Researcher: The target is a DUF1499 domain-containing protein from Minwuia.

Target sequence: MIDFATFELNRKPNQFLLAPDGLCQNATPHERAPSFDLPADMLINRFRTVALAEPRVRVLEDERRRGQMVFVQKSKVFRFPDHVDVLAIEMPEGRSTIAVYSRSRLGYRDFGVNRRRVHDWLAKLEN

Starting minibinder: QLDEAEEEEEFQEFQKESEQFKENRAYADEEFDEEERELLREAAKRYKRLRRKFARFMRRRLRF

Computed backbone of the complex, before any changes:
């Protein structure tokens, strides 16, 4: 489980970080996170539901009391593991935002898989 | 006929993931820890098996 405030991105093009401004002190997000019109505890539970509906996904770590979880998704043919860290963050007026870090456990290039995963899962989260 | 369509889809997924597998092998030496190396060894066994499976498919479908 990473610490979003302090972790560093590796130098490989096999990762994607989406986060709100000001959270990541030692990493530059690839994309700015949206906000949501629901509390953070509901957001993380909704994210879990979306993630577990995807094929070959399992929960690796569950720290929902702190608003954070880790998932793994394995590729279909070679079973390569990609890890997904999610942190749900409270905002004023019962709103929330999110940080999501998706990366390949192995290799150099992910051929866009991690970026595509984050976008797809967030799209399903907003519906 | 249904089996052939499913085999074609399976072969396309194999080709797609094989590019990532080949890059992972190229980067295996001093870049990976022991757990990562074990995952790659397991993938290599799957690659070898699947390559043999699809070699006959390739010969029949291409131009031999």
């Amino acid at each position: 489980m990473i610490d979003f405030a302090t972790f560093e991105l590796n130098r490989k093009p096999n990762q994607f970080l989406l986060a709100p401004d000001g959270l990541c002190q030692n990493a530059t997000p690839h994309e700015r996170a949206p906000s949501f019109d629901l509390p953070a505890d509901m957001l993380i539970n909704r994210f879990r539901t979306v993630a577990l509906a995807e094929p070959r996904v399992r929960v690796l770590e569950d720290e929902r009391r702190r608003g954070q979880m880790v998932f793994v998704q394995k590729s279909k043919v070679f079973r390569f593991p990609d890890h997904v860290d999610v942190l749900a963050i409270e905002m004023p007026e019962g709103r929330s935002t999110i940080a999501v870090y998706s990366r390949s456990r192995l290799g150099y290039r992910d051929f866009g898989v991690n970026r595509r995963r984050v976008h797809d899962w967030l799209a399903k989260l907003e519906n | 006929q249904l089996d052939e369509a499913e085999e074609e889809e399976e072969f396309q997924e194999f080709q797609k993931e094989s590019e990532q597998f080949k890059e992972n092998r190229a980067y295996a030496d001093e870049e990976f820890d022991e757990e990562e190396r074990e995952l790659l060894r397991e993938a290599a066994k799957r690659y070898k098996r699947l390559r043999r499976k699809f070699a006959r498919f390739m010969r029949r479908r291409l131009r031999f």

Modeller: Every structure and binding effect here is a computed best guess, not a measurement.

Researcher: In the binder's first helix, E9 has no steady contact and Q20 rests on target F80 and F111. In its second, E36 lies against target R105 and L106, forming a salt bridge with R105. Does E9D+Q20R+E36Q tighten or loosen binding?

Modeller: Seemingly neither, in the prediction, so the start remains the working design. Binder R20 keeps both aromatic contacts, adding a salt bridge to target D82 and a hydrogen bond to S104. Binder Q36 bonds to target R105's backbone, but the salt bridges from positions 33 and 36 disappear. Gains and losses may cancel.

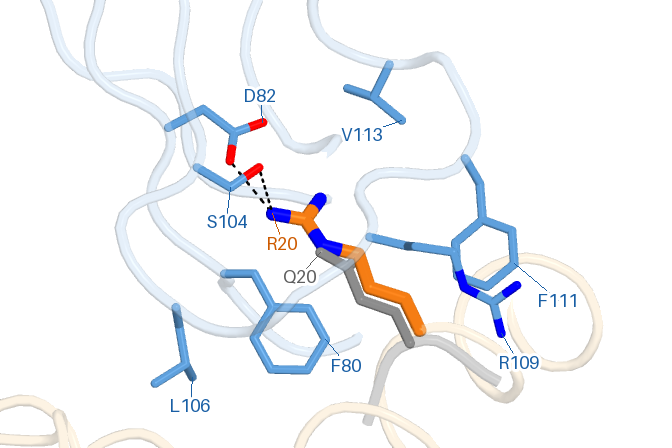
Q20R near target F80, D82, S104 and F111, with the old side chain gray, the new one orange and target residues blue. Dashes in these pictures mark polar contacts in a single prediction; the description keeps to bonds found in a majority of the models.

Researcher: Would E9D+E36Q alone, changing that idle glutamate and that partner of target R105, make a stronger or weaker binder?

Modeller: Neither; it is predicted to be comparable. Binder D9 stays idle, while Q36 again holds target R105's backbone and touches L106. The same two salt bridges go, so they appear dispensable here, and R20 evidently added little to the previous mutant.

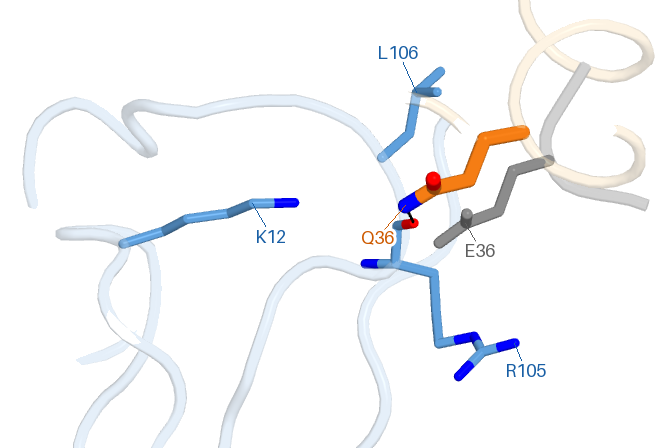
E36Q beside target K12, R105 and L106.

Researcher: Binder S18 and E19, in the first helix, only graze target F78 and F111, respectively. Would switching to S18N+E19P improve our hit?

Modeller: No, a large predicted setback, with no reliable bound arrangement. Proline can bend a helix and asparagine supports helices poorly, so the pair may disturb the binder's shape. Such faint contacts explain little.

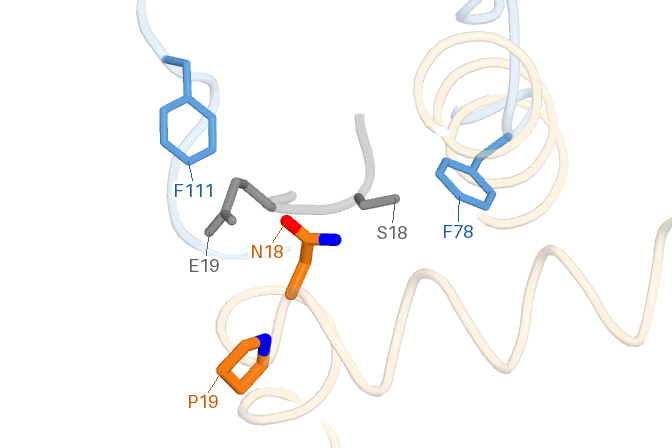
S18N+E19P laid onto the earlier design's pose, near target F78 and F111.

Researcher: Binder E17, in the first helix, hydrogen-bonds to target S75 and the backbone of K76, V77 and F78. Binder L39, in the second, sits against target P81 and L106. Does E17L+L39F bind more tightly than the working design?

Modeller: No, less tightly in the model, which cannot place it with confidence. Leucine cannot accept the hydrogen bonds that glutamate collects from this target loop. That is a plausible cause, though the bulkier F39 could contribute.

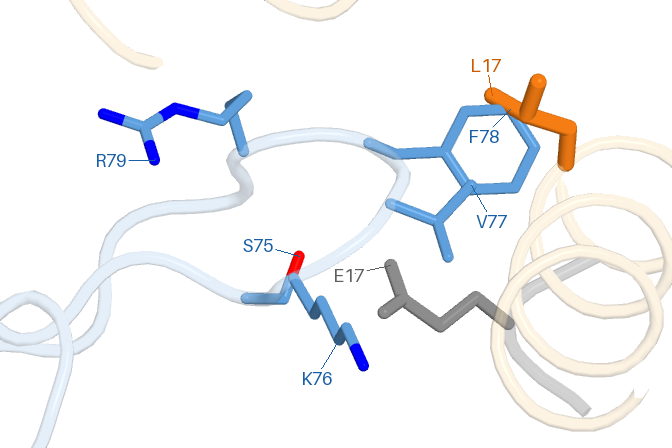
E17L laid onto the earlier design's pose, beside target S75 to R79.

Researcher: Binder E23 forms a salt bridge with target R109, and E17 has that hydrogen-bond network. True or false: E17D+E23L would cost some binding.

Modeller: True, binding is predicted to fall, and the pose is uncertain. Aspartate keeps the charge but may be too short for the whole network, while leucine cannot pair with target R109. Either could matter.

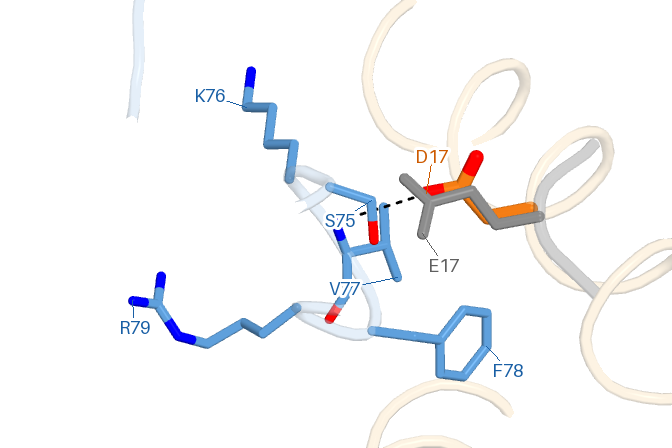
E17D beside target S75 to R79.

Researcher: Binder F14 and Y47, on different helices, both touch target F78, and D33 in the connecting loop pairs with target R105. Does F14Y+D33E+Y47S tighten or loosen binding?

Modeller: It loosens it, going by the prediction. Binder Y14 touches target V77 and F78, and S47 still reaches F78, but E33 and E36 both fail to pair with R105. Since losing those bridges was tolerated earlier, I suspect poorer cover of target F78 by the small serine.

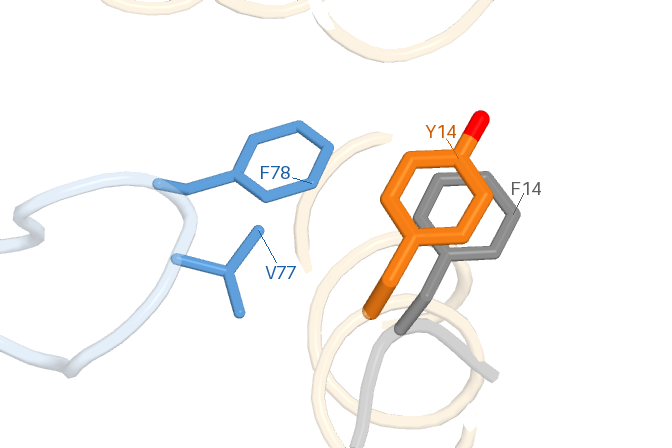
F14Y next to target V77 and F78.

Researcher: Binder E17 grips the target's S75 to F78 stretch, while E19 just brushes target F111. Would E17L+E19D be stronger or weaker?

Modeller: Much weaker, as modelled, with no trustworthy pose. Leucine again removes the hydrogen bonds at position 17, and aspartate, a poorer helix former than glutamate, may compound that.

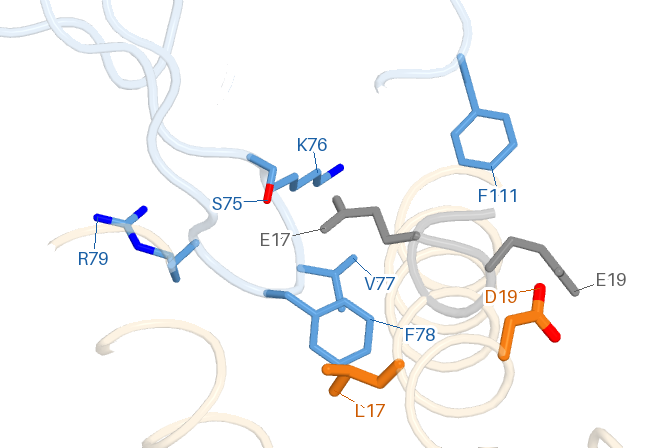
E17L+E19D laid onto the earlier design's pose, near target S75 to R79 and F111.

Researcher: Binder F14 and Y47 flank target F78, and E36 meets target R105 and L106. Would adopting F14Y+E36I+Y47W be an improvement?

Modeller: No, a predicted setback, and its placement is doubtful. Larger rings might crowd target F78, and isoleucine offers R105 no polar partner, but the three effects cannot be separated.

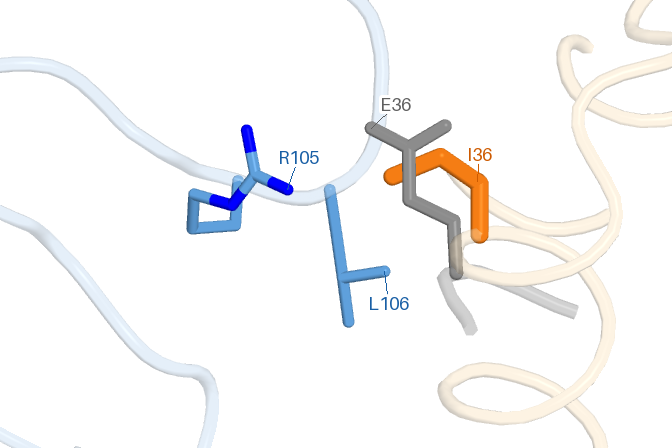
E36I beside target R105 and L106.

Researcher: Binder E23 and E35 pair with target R109 and R105, respectively, and Y47 leans on target F78. Does E23R+E35K+Y47L bind more tightly?

Modeller: No, it is expected to bind less tightly, and no convincing pose emerges. Two positive side chains replace acids that faced target arginines, so repulsion is a likely cause. Losing the ring at 47 may also count.

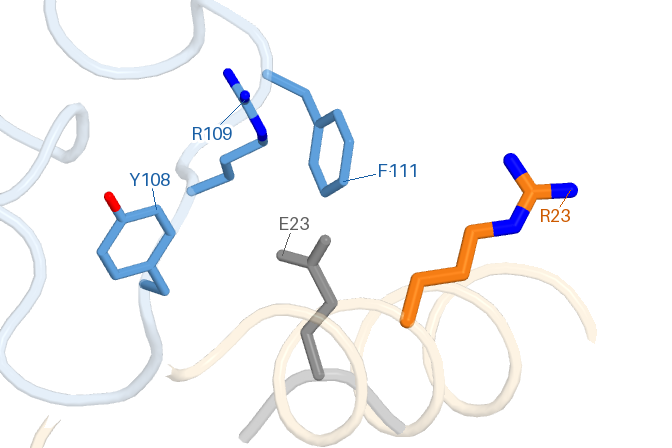
E23R near target Y108, R109 and F111.

Researcher: Binder N24 touches target G107, and E36 pairs with target R105. Binder R46 bonds to target V77's backbone and lies against F78. True or false: N24R+E36P+R46F would cost binding.

Modeller: True, the model has it losing binding. Binder R24 reaches target F80, L106 and G107, bonding to L106's backbone, but P36 and F46 hardly meet the target. The lost hydrogen bond from position 46 and a proline in the second helix may outweigh the additions.

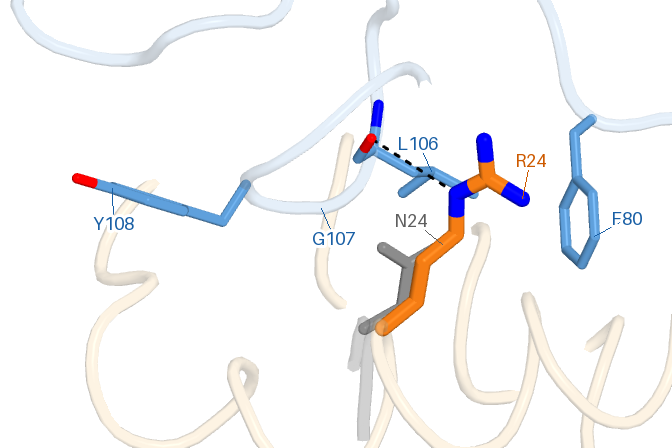
N24R among target F80, L106, G107 and Y108.

Researcher: Along the binder's second helix, L39 contacts target P81 and L106, Y47 contacts F78, and L50 skims V77. Does L39A+Y47W+L50I tighten or loosen binding?

Modeller: It loosens it greatly, by the look of the prediction, which yields no dependable pose. Alanine probably leaves a gap against a hydrophobic patch, and tryptophan may fit badly beside target F78.

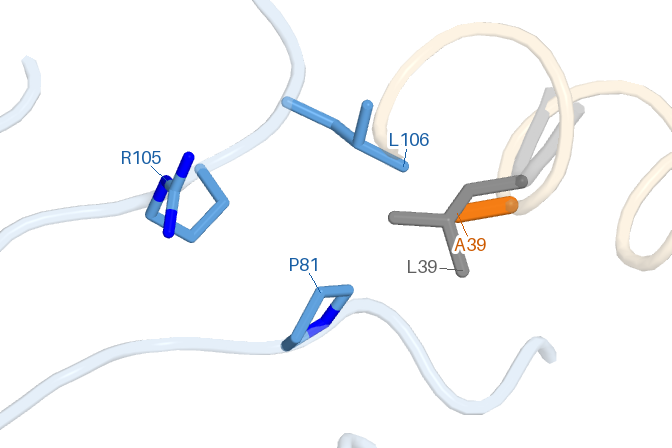
L39A near target P81, R105 and L106.

Researcher: Binder Q20 rests on target F80 and F111, N24 on G107, and E35 pairs with R105. Is Q20L+N24D+E35M stronger or weaker?

Modeller: Weaker, as computed. Binder D24 gains a hydrogen bond to target Y108's backbone, but L20 and F21 both lose target F80, and M35 makes no lasting contact. Binder D33 also releases target R105. Uncovering F80 while shedding charge pairs may explain it.

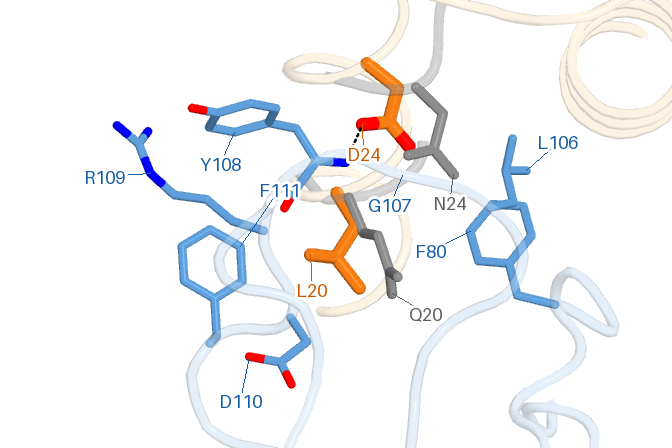
Q20L+N24D near target F80, G107, Y108 and F111.

Researcher: Binder E17 and R46 both bond to the backbone around target V77, and N24 touches target G107. Would moving to E17K+N24A+R46L improve our hit?

Modeller: No, a major predicted setback, without a credible pose. Lysine cannot accept hydrogen bonds from backbone amides, and leucine cannot donate the one arginine supplied. The target loop probably loses its polar anchors on both helices.

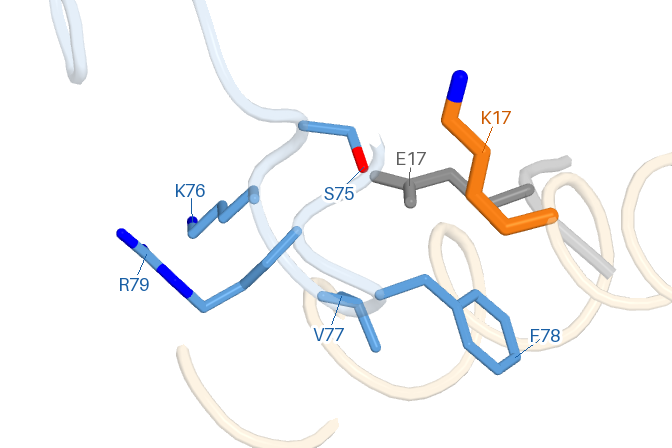
E17K beside target S75 to R79.

Researcher: Binder F14 touches target F78, E17 bonds to that same loop, and E31 in the binder's own loop has no steady partner. Does F14I+E17L+E31A bind more tightly?

Modeller: No, far less tightly in the prediction, and where it sits is unclear. Losing E17's network is again the leading suspect, possibly worsened by removing a ring beside target F78.

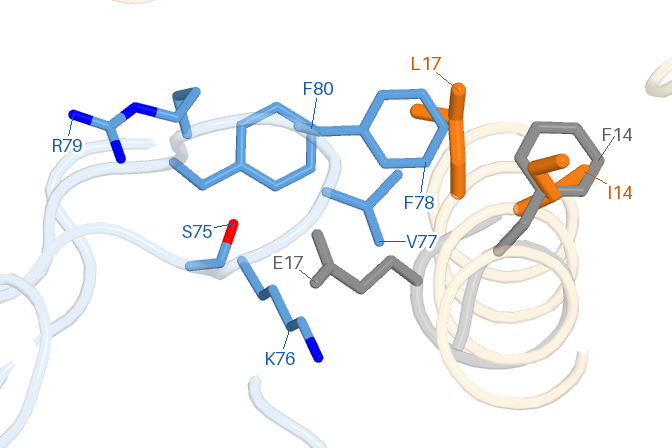
E17L+F14I laid onto the earlier design's pose, beside target S75 to F80.

Researcher: Binder S18 and E19 lightly brush target F78 and F111, and Y27 in the loop lies against target Y108. True or false: S18L+E19P+Y27L would cost binding.

Modeller: False; it is predicted to gain a great deal and becomes the working design. Binder P19 settles against target F111 and L27 against G107, while L18 still only grazes F78. Elsewhere, binder E23 bonds to target R109's backbone, L40 reaches F80 and R46 reaches R79, suggesting the binder seats better overall. E19P also appeared in the much weaker S18N+E19P, so its effect probably depends on its neighbours, and no single mutation earns the credit.

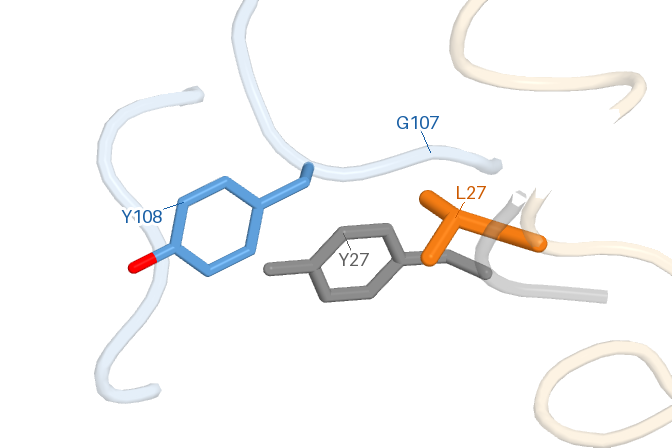
Y27L beside target G107 and Y108.

Researcher: In this working design, binder L18 skims target F78, N24 now touches F80, and E36 still meets R105 and L106. Does L18M+N24T+E36F tighten or loosen binding?

Modeller: It loosens it sharply, according to the model. Binder M18 remains marginal, T24 shifts to target L106 and G107, bonding to G107's backbone, and F36 keeps its neighbours but has no salt bridge. Binder F32 loses target L106 and G107, and L40 loses F80, so the bulky F36 or branched T24 may displace nearby packing.

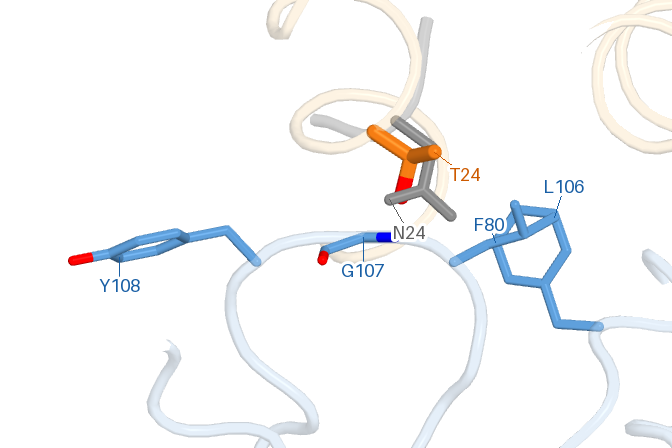
N24T among target F80, L106, G107 and Y108.

Researcher: Binder Q20 lies on target F80 and F111, and L39 now touches only P81. Would Q20R+L39I be stronger or weaker?

Modeller: Stronger, by prediction, and it becomes the working design. Binder R20 again pairs with target D82 and bonds to S104 while covering both rings, and I39 spans target F80, P81 and L106. Binder F32 loses target G107. Q20R brought no clear gain earlier, so the benefit may come from isoleucine's fit, the new background, or the combination.

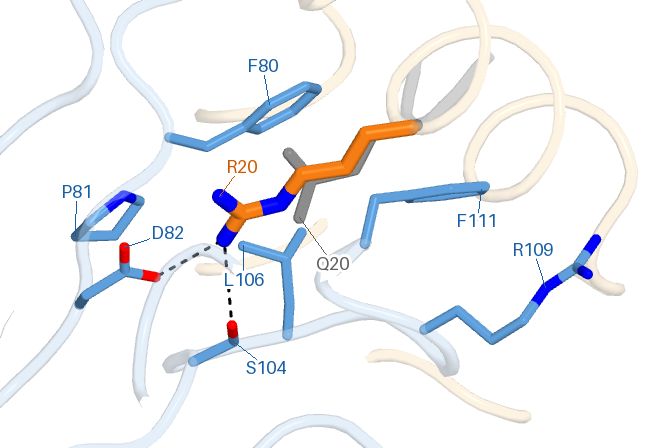
Q20R near target F80, D82, S104 and F111.

Researcher: Binder E17 still bonds to target S75 and three backbone positions, and Y47 still touches target F78. Would swapping to E17D+Y47N improve our hit?

Modeller: No, a predicted setback. Binder D17 keeps its bonds to target S75 and F78's backbone but loses those to K76 and V77, consistent with shorter reach. Binder N47 still touches target F78, though with less surface to offer, and R20's added contact with target D110 apparently does not compensate.

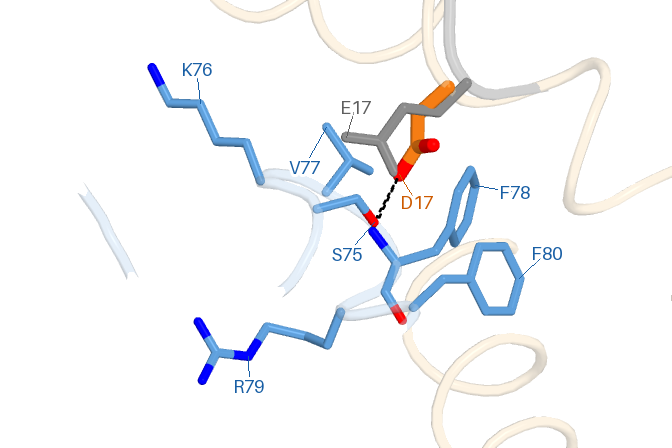
E17D beside target S75 to F80.

Researcher: Which design comes out best overall?

Modeller: The one carrying S18L+E19P+Q20R+Y27L+L39I. It is predicted to bind far better than the start, with a confidently modelled interface.

Final sequence: QLDEAEEEEEFQEFQKELPRFKENRALADEEFDEEEREILREAAKRYKRLRRKFARFMRRRLRF

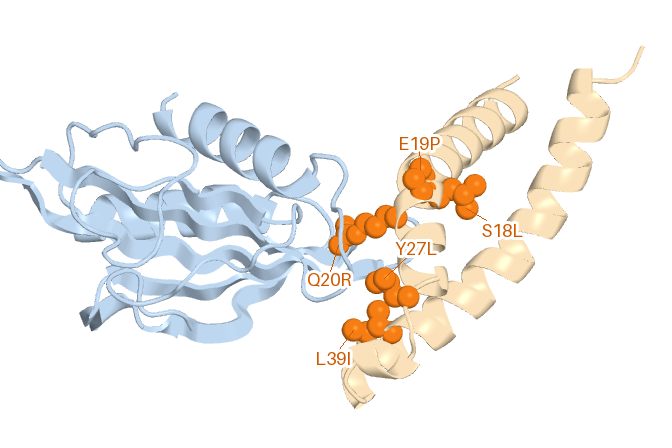
The whole final complex, with the target pale blue, the binder pale orange and side chains that differ from the start as orange spheres.

Researcher: What does this target want from a binder?

Modeller: The predictions favor glutamate at binder 17, long enough to bond with target S75 and the K76 to F78 backbone. Every mutant replacing it fared worse, though always alongside other mutations. They favor surrounding target F78 with binder F14, F21, A43, R46 and Y47, and covering the target's F80, P81 and L106 patch with hydrophobic side chains at 32, 39 and 40.

Arginine at binder 20 suits a site where aromatic rings adjoin target D82. Acids at binder 23, 33, 35 and 36 complement target R109 and R105, although some R105 bridges seem expendable. L18, P19 and L27 are supported only as a set.

The predictions argue against positive charges facing those arginines, proline or bulky hydrophobic residues at 36, shrinking 39 to alanine, and replacing N24 or Y47, each judged only within combined mutations.